User: The target is ATP synthase F1 subunit epsilon from an unclassified Veillonella.

Target sequence: MSEGKTMHLDVITPDKKAFSGEVKFVVVRTELGELGILPRHADLVAALEIAPLRIDLPDGTRQFMANFGGFMEIKNNVITIVTPNCELPDESTKTVPNALKHVRKNV

Starting nanobody, numbered sequentially: QVQLVESGGGLVQSGDSLRLSCTASGRSISDFFLGWYRQAPGKRRELVADIGSAGITAYADSVKGRFTISRDNTKDTVYLQMNSLKPEDTAVYYCNAFDMDTAEEYWGKGTQVTVSS

This is the structural model for those sequences.
């Protein structure tokens, strides 16, 4: 169990809440660049780019999701991401997230 | 392949300043999300500060106002300026580089910082 602070993360797609839970660190790519979010981050709204979303859990494990845009709101220690699509990485390998693969298939 | 090498650690007194450096080889750091972590004896490794490719920074509450992270992409180096050091800042400090496009992560071997009262 983490002894540090946590924050709440919701990742919402049109079909479902793709993630909901306590986290200790989130890395996103916003329109202004990459942002590392720690608990009690100042309030903010940002547009998100297509890139991996990194989630560090209180137990020390990391999760990645391929995020396909959308928006993020940070308010009162709650991160809400509303995105048109989010995909889990291949669990059998520590490979490039599916979002990157989808972006590259136009080549 | 990316190698990260930290330097600048040492033994100092409470109230002193230190600047840590972390130099990357193999690839330019311009594409990386960079961070400093620390691990004190008997504790889990914790994030101290991070800095994105566009220069957006974040800090753990315990160091905010005392520590400053910066990057110099022309030297492939990330820095941690640590002011007003306290005994509780004693730890091994690790450099971390994270590629936001590939999810690849690289760690340095660490540098010891010891702050005596």

Reply: Every structure and outcome here is a computed prediction, not a laboratory measurement.

User: How does binding shift, if at all, with S to Y at binder position 53? This CDR2 serine hydrogen-bonds to target E34 through both backbone and side chain.

Reply: It is predicted to shift downward, so the starting design remains the reference. The variant cannot be placed reliably; a bulky ring may not fit where serine does.

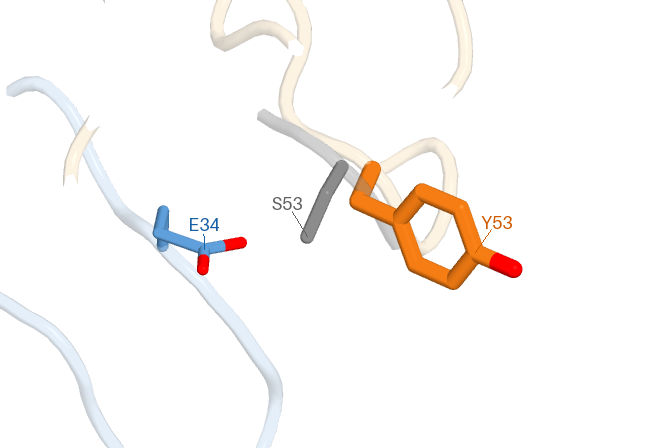
S to Y at position 53 near target E34, with the old side chain gray, the new one orange and target residues blue. Only one of the repeated predictions is pictured each time, with dashes for its possible hydrogen bonds; the text counts only contacts that most of the models share.

User: Should we expect improvement from G to K at position 52, where the CDR2 glycine grazes target E34?

Reply: No, expect a decline. The binding arrangement becomes uncertain, perhaps because there is little room for a long side chain.

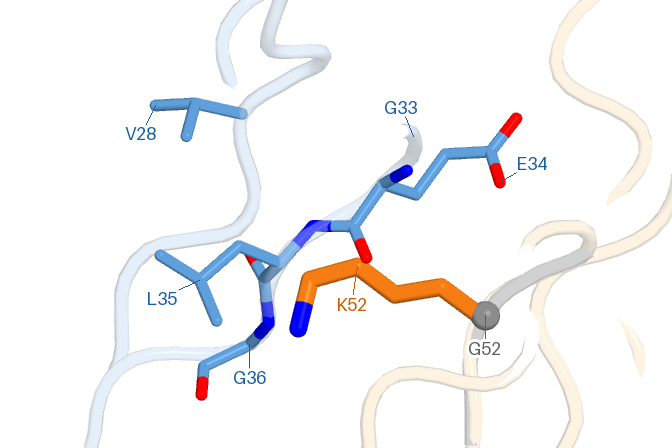
G to K at position 52, overlaid on the reference pose near target G33, E34 and L35.

User: Is binding worse or better with F to K at position 33 plus F to I at position 98? F33, in CDR1, lies against target F25, V27, E34 and G36; F98, in CDR3, against target R54 and F64.

Reply: Worse, the prediction says, with no dependable placement. Two aromatic contacts go at once, so neither swap can be singled out.

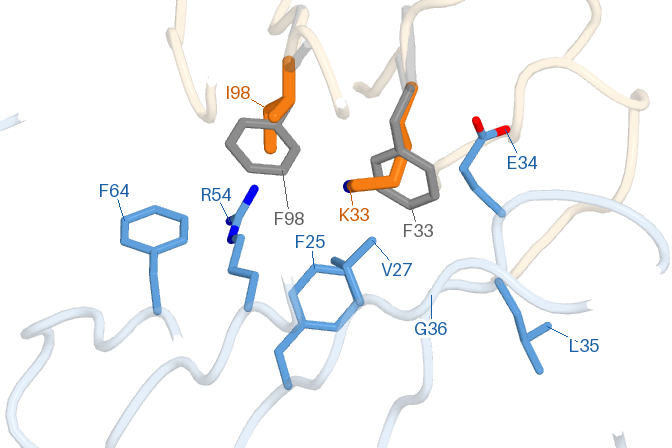
F to K at position 33 and F to I at position 98, overlaid on the reference pose near target F25, V27, R54 and F64.

User: Does A to D at position 58 strengthen, weaken or preserve binding? This CDR2 alanine just brushes target G36.

Reply: It weakens it, by this estimate. No clear arrangement emerges; burying a charge near target L38 may be costly.

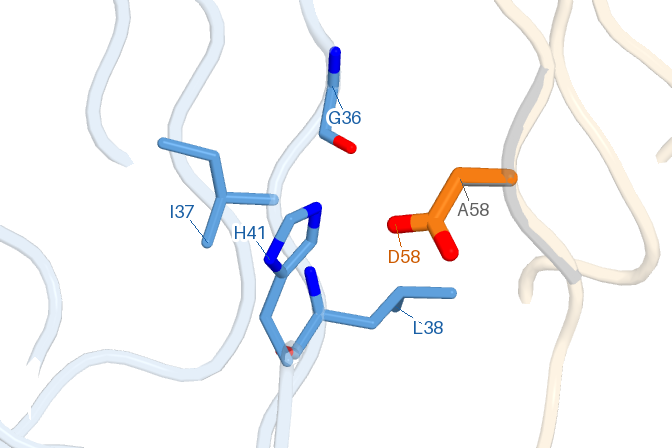
A to D at position 58, overlaid on the reference pose near target G36, L38 and H41.

User: What's the likely effect of I to L at position 56, where CDR2 rests against target L32?

Reply: A large predicted gain, making this the reference. Leucine keeps L32 and also reaches target G33 and L35, probably because branching farther from the backbone suits this patch. Elsewhere, binder D50 meets target G36, binder M100 meets target P52, and binder K64 hydrogen-bonds to the backbone of target R40.

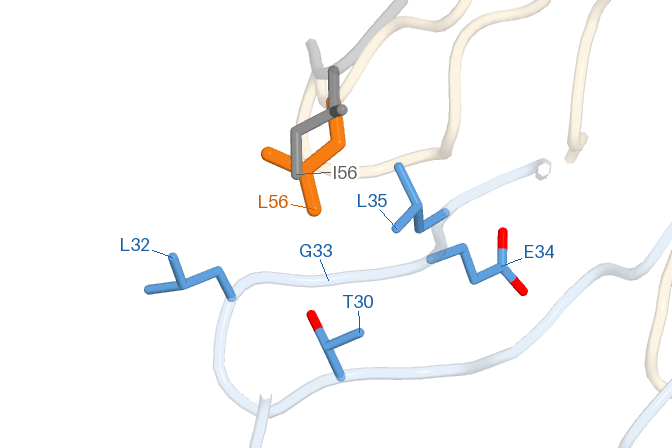
I to L at position 56 beside target L32, G33 and L35.

User: How does binding shift with S to A at position 53 plus D to N at position 101? S53 now only skims target E34, while D101, in CDR3, forms a salt bridge with target R104.

Reply: Sharply downward in the prediction, with no trustworthy placement. Losing the hydroxyl, the charge or both could be responsible.

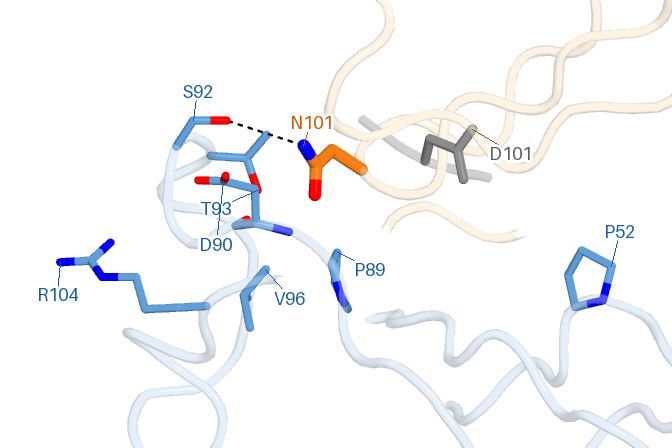
D to N at position 101, with target P52, V96 and R104.

User: Should we expect improvement from D to E at position 50 plus A to G at position 54, both in CDR2? D50 contacts target F25 and G36; A54 lightly meets target L32 and G33.

Reply: No, expect a steep decline. The arrangement is unresolved. A longer acid might crowd F25, but this round cannot separate the swaps.

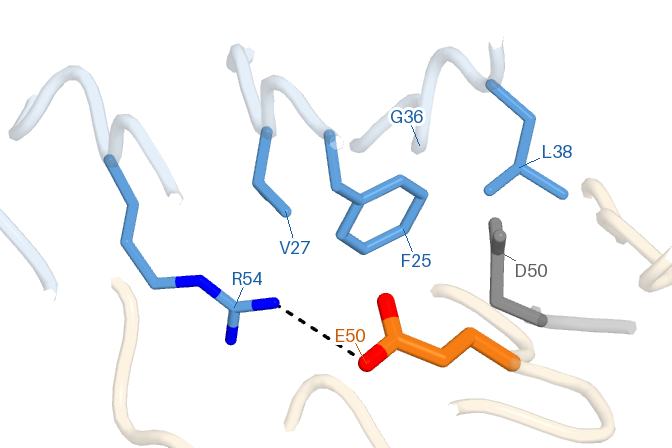
D to E at position 50, with target F25, V27 and G36.

User: Is binding worse or better with F to A at position 98, whose ring sits against target R54 and F64?

Reply: Much worse, as modelled, and the binder has no convincing placement. A methyl group presumably cannot replace a ring's broad contact with arginine and phenylalanine.

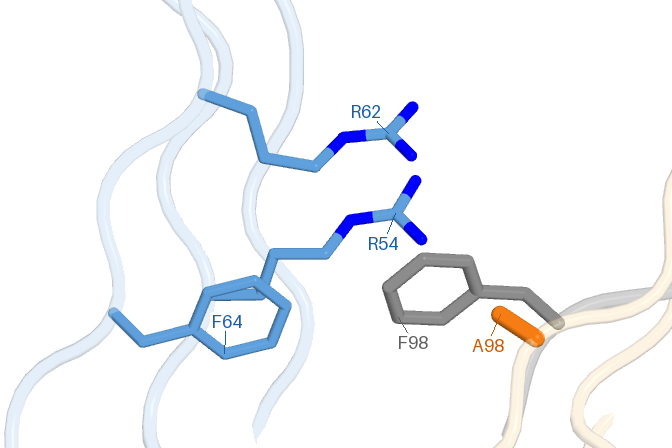
F to A at position 98 beside target R54, R62 and F64.

User: What's your estimate for F to L at position 98 plus D to N at position 101? The old residues contact target R54 and F64, and target R104, respectively.

Reply: Binding weakens greatly, by this estimate. L98 keeps F64 but loses R54, and N101 trades the salt bridge for hydrogen bonds to target R29 and R104. Despite some new contacts elsewhere, binder L56 also loses target L35. Either swap could contribute.

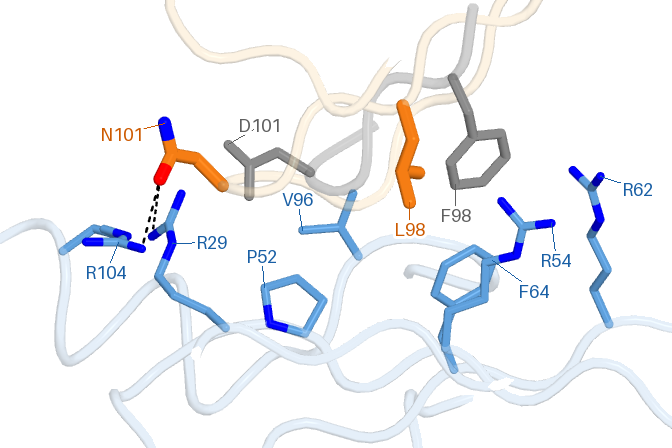
F to L at position 98 and D to N at position 101, with target R29, R54, F64 and R104.

User: What's the likely effect of F to L at position 98 alone, again replacing the ring against target R54 and F64?

Reply: A large predicted loss, with the arrangement in doubt. This swap is damaging by itself, suggesting that the site needs a flat aromatic face rather than just a hydrophobic group.

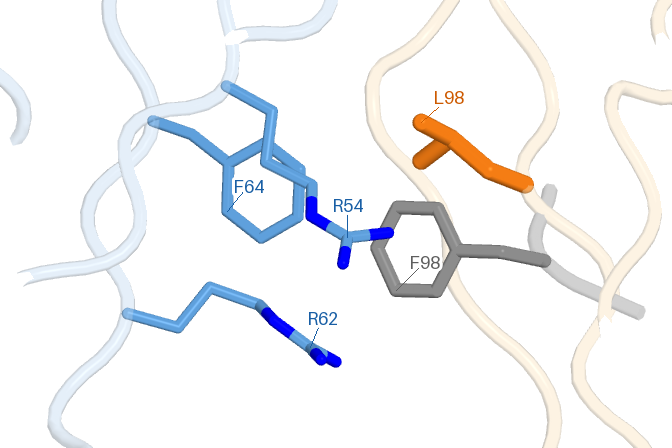
F to L at position 98 near target R54, R62 and F64.

User: How does binding shift with A to E at position 54, at the edge of target L32 and G33?

Reply: Upward in the prediction, and E54 joins L56 in the reference. It forms a salt bridge with target R29, contacts G33 and hydrogen-bonds to the backbone of target E34. These may offset the nearby like charge of E34, though contacts alone don't establish the cause.

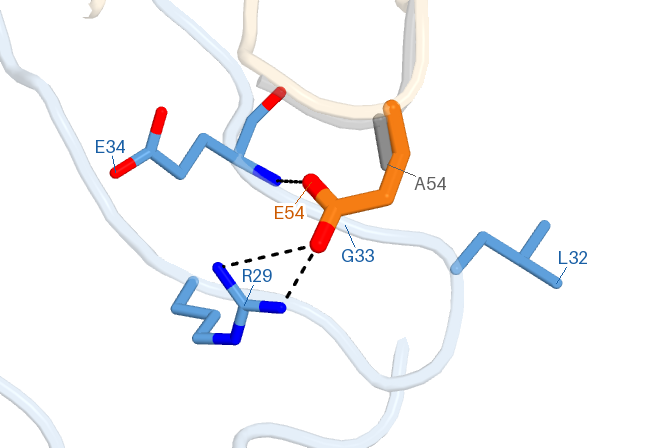
A to E at position 54 beside target R29, G33 and E34.

User: Should we expect improvement from D to N at position 50 plus F to L at position 98? D50 touches target F25 and G36; F98 touches target R54 and F64.

Reply: No, expect a major decline. The binder repositions, N50 keeps only F25, L98 keeps only F64, and binder E54 loses its salt bridge. The leucine swap could account for this, leaving asparagine's effect unknown.

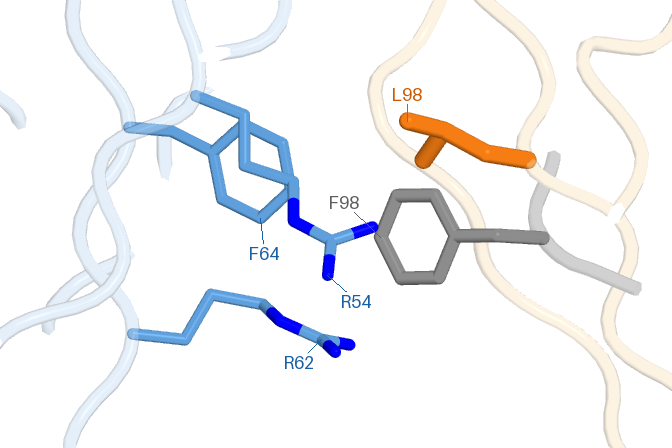
F to L at position 98, with target R54, R62 and F64.

User: Is binding worse or better with E to P at position 54, replacing the contacts with target R29, G33 and E34?

Reply: Far worse, by prediction. Proline contacts only target L32. Binder D101 pairs with R29, but binder S53 loses the hydrogen bonds to E34 that it has in this reference. Proline's rigid backbone may distort the loop.

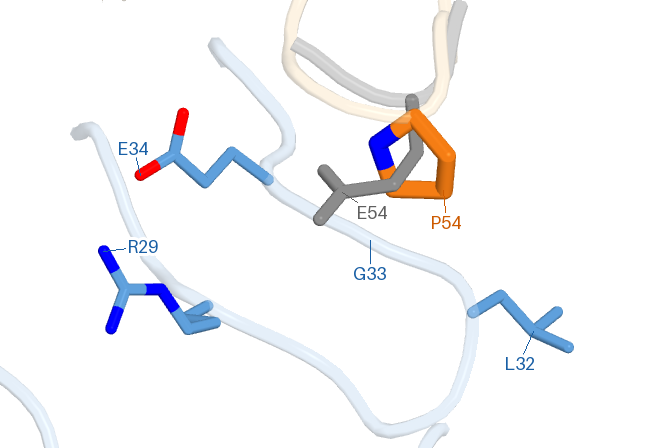
E to P at position 54 near target R29, L32, G33 and E34.

User: Does E to G at position 54, replacing those same contacts, strengthen, weaken or preserve binding?

Reply: It roughly preserves it, by this estimate, and the reference keeps E54. Glycine merely grazes target L32, while binder F33 gains contact with target E34. The salt bridge therefore looks dispensable. Glycine's flexibility may compensate, but the contacts don't explain the tie.

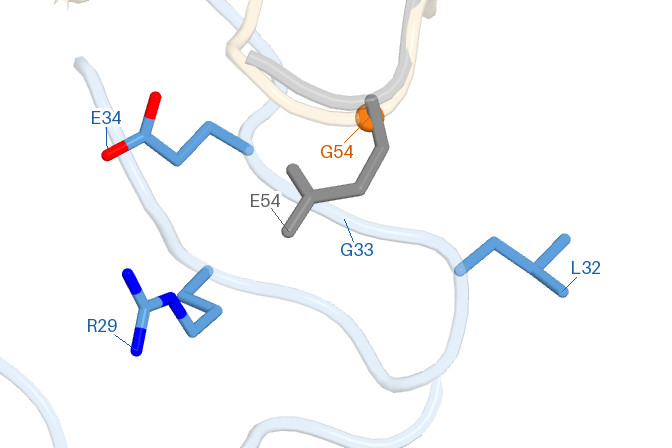
E to G at position 54 near target R29, L32, G33 and E34.

User: What's the likely effect of F to R at position 98 plus D to E at position 101? F98 contacts target R54 and F64; D101 now only brushes target P52 and R104.

Reply: A heavy predicted loss, without a reliable arrangement. Arginine may be repelled by target R54 and R62, although neither swap is isolated.

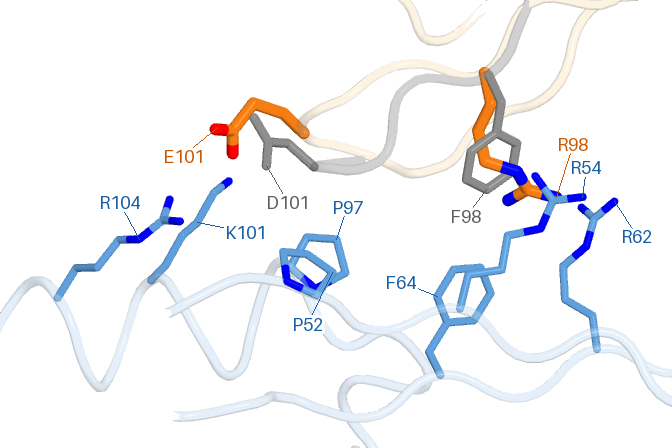
F to R at position 98 and D to E at position 101, overlaid on the reference pose near target R54, R62, F64 and R104.

User: How does binding shift with F to R at position 33 plus A to V at position 103? F33 lies against target F25, V27 and G36; A103, in CDR3, against target F64.

Reply: It is predicted to shift upward, and both swaps enter the reference. R33 keeps V27 and engages target E34 through a salt bridge and a bond to its backbone. V103 keeps F64 and adds target T95. Binder A58 gains target L38, while binder S53 loses its bonds to E34. Charge pairing, fuller packing or both may explain the gain.

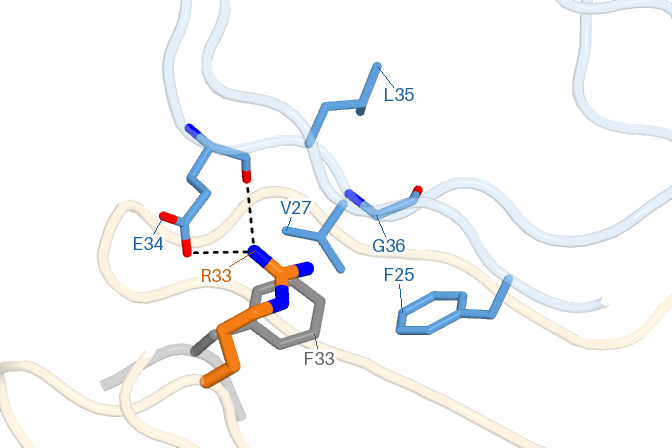
F to R at position 33 beside target F25, V27 and E34.

User: Which design is best overall, and what does this target want?

Reply: The design carrying R33, E54, L56 and V103 has a confidently modelled interface and is predicted to bind far better than the start.

Its sequence: QVQLVESGGGLVQSGDSLRLSCTASGRSISDFRLGWYRQAPGKRRELVADIGSEGLTAYADSVKGRFTISRDNTKDTVYLQMNSLKPEDTAVYYCNAFDMDTVEEYWGKGTQVTVSS

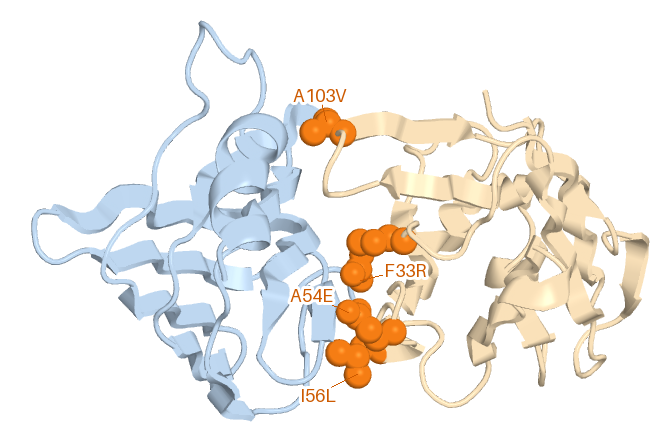
The final complex, target pale blue and binder pale orange, with side chains that differ from the start as orange spheres.

The predictions favor aromatic F98 against target R54, R62 and F64, and leucine at binder position 56 against target G33 and L35. They also favor R33 facing target E34 combined with V103 beside target F64 and T95. Binder position 54 accepts glutamate or glycine.

Binder L47 and M100 supply further hydrophobic contact, while binder D61, D101 and E105 pair with target R40, R104 and R62, though none is tested alone.

On the binder, the predictions argue against alanine or leucine at 98, proline at 54, lysine at 52, tyrosine at 53 and aspartate at 58.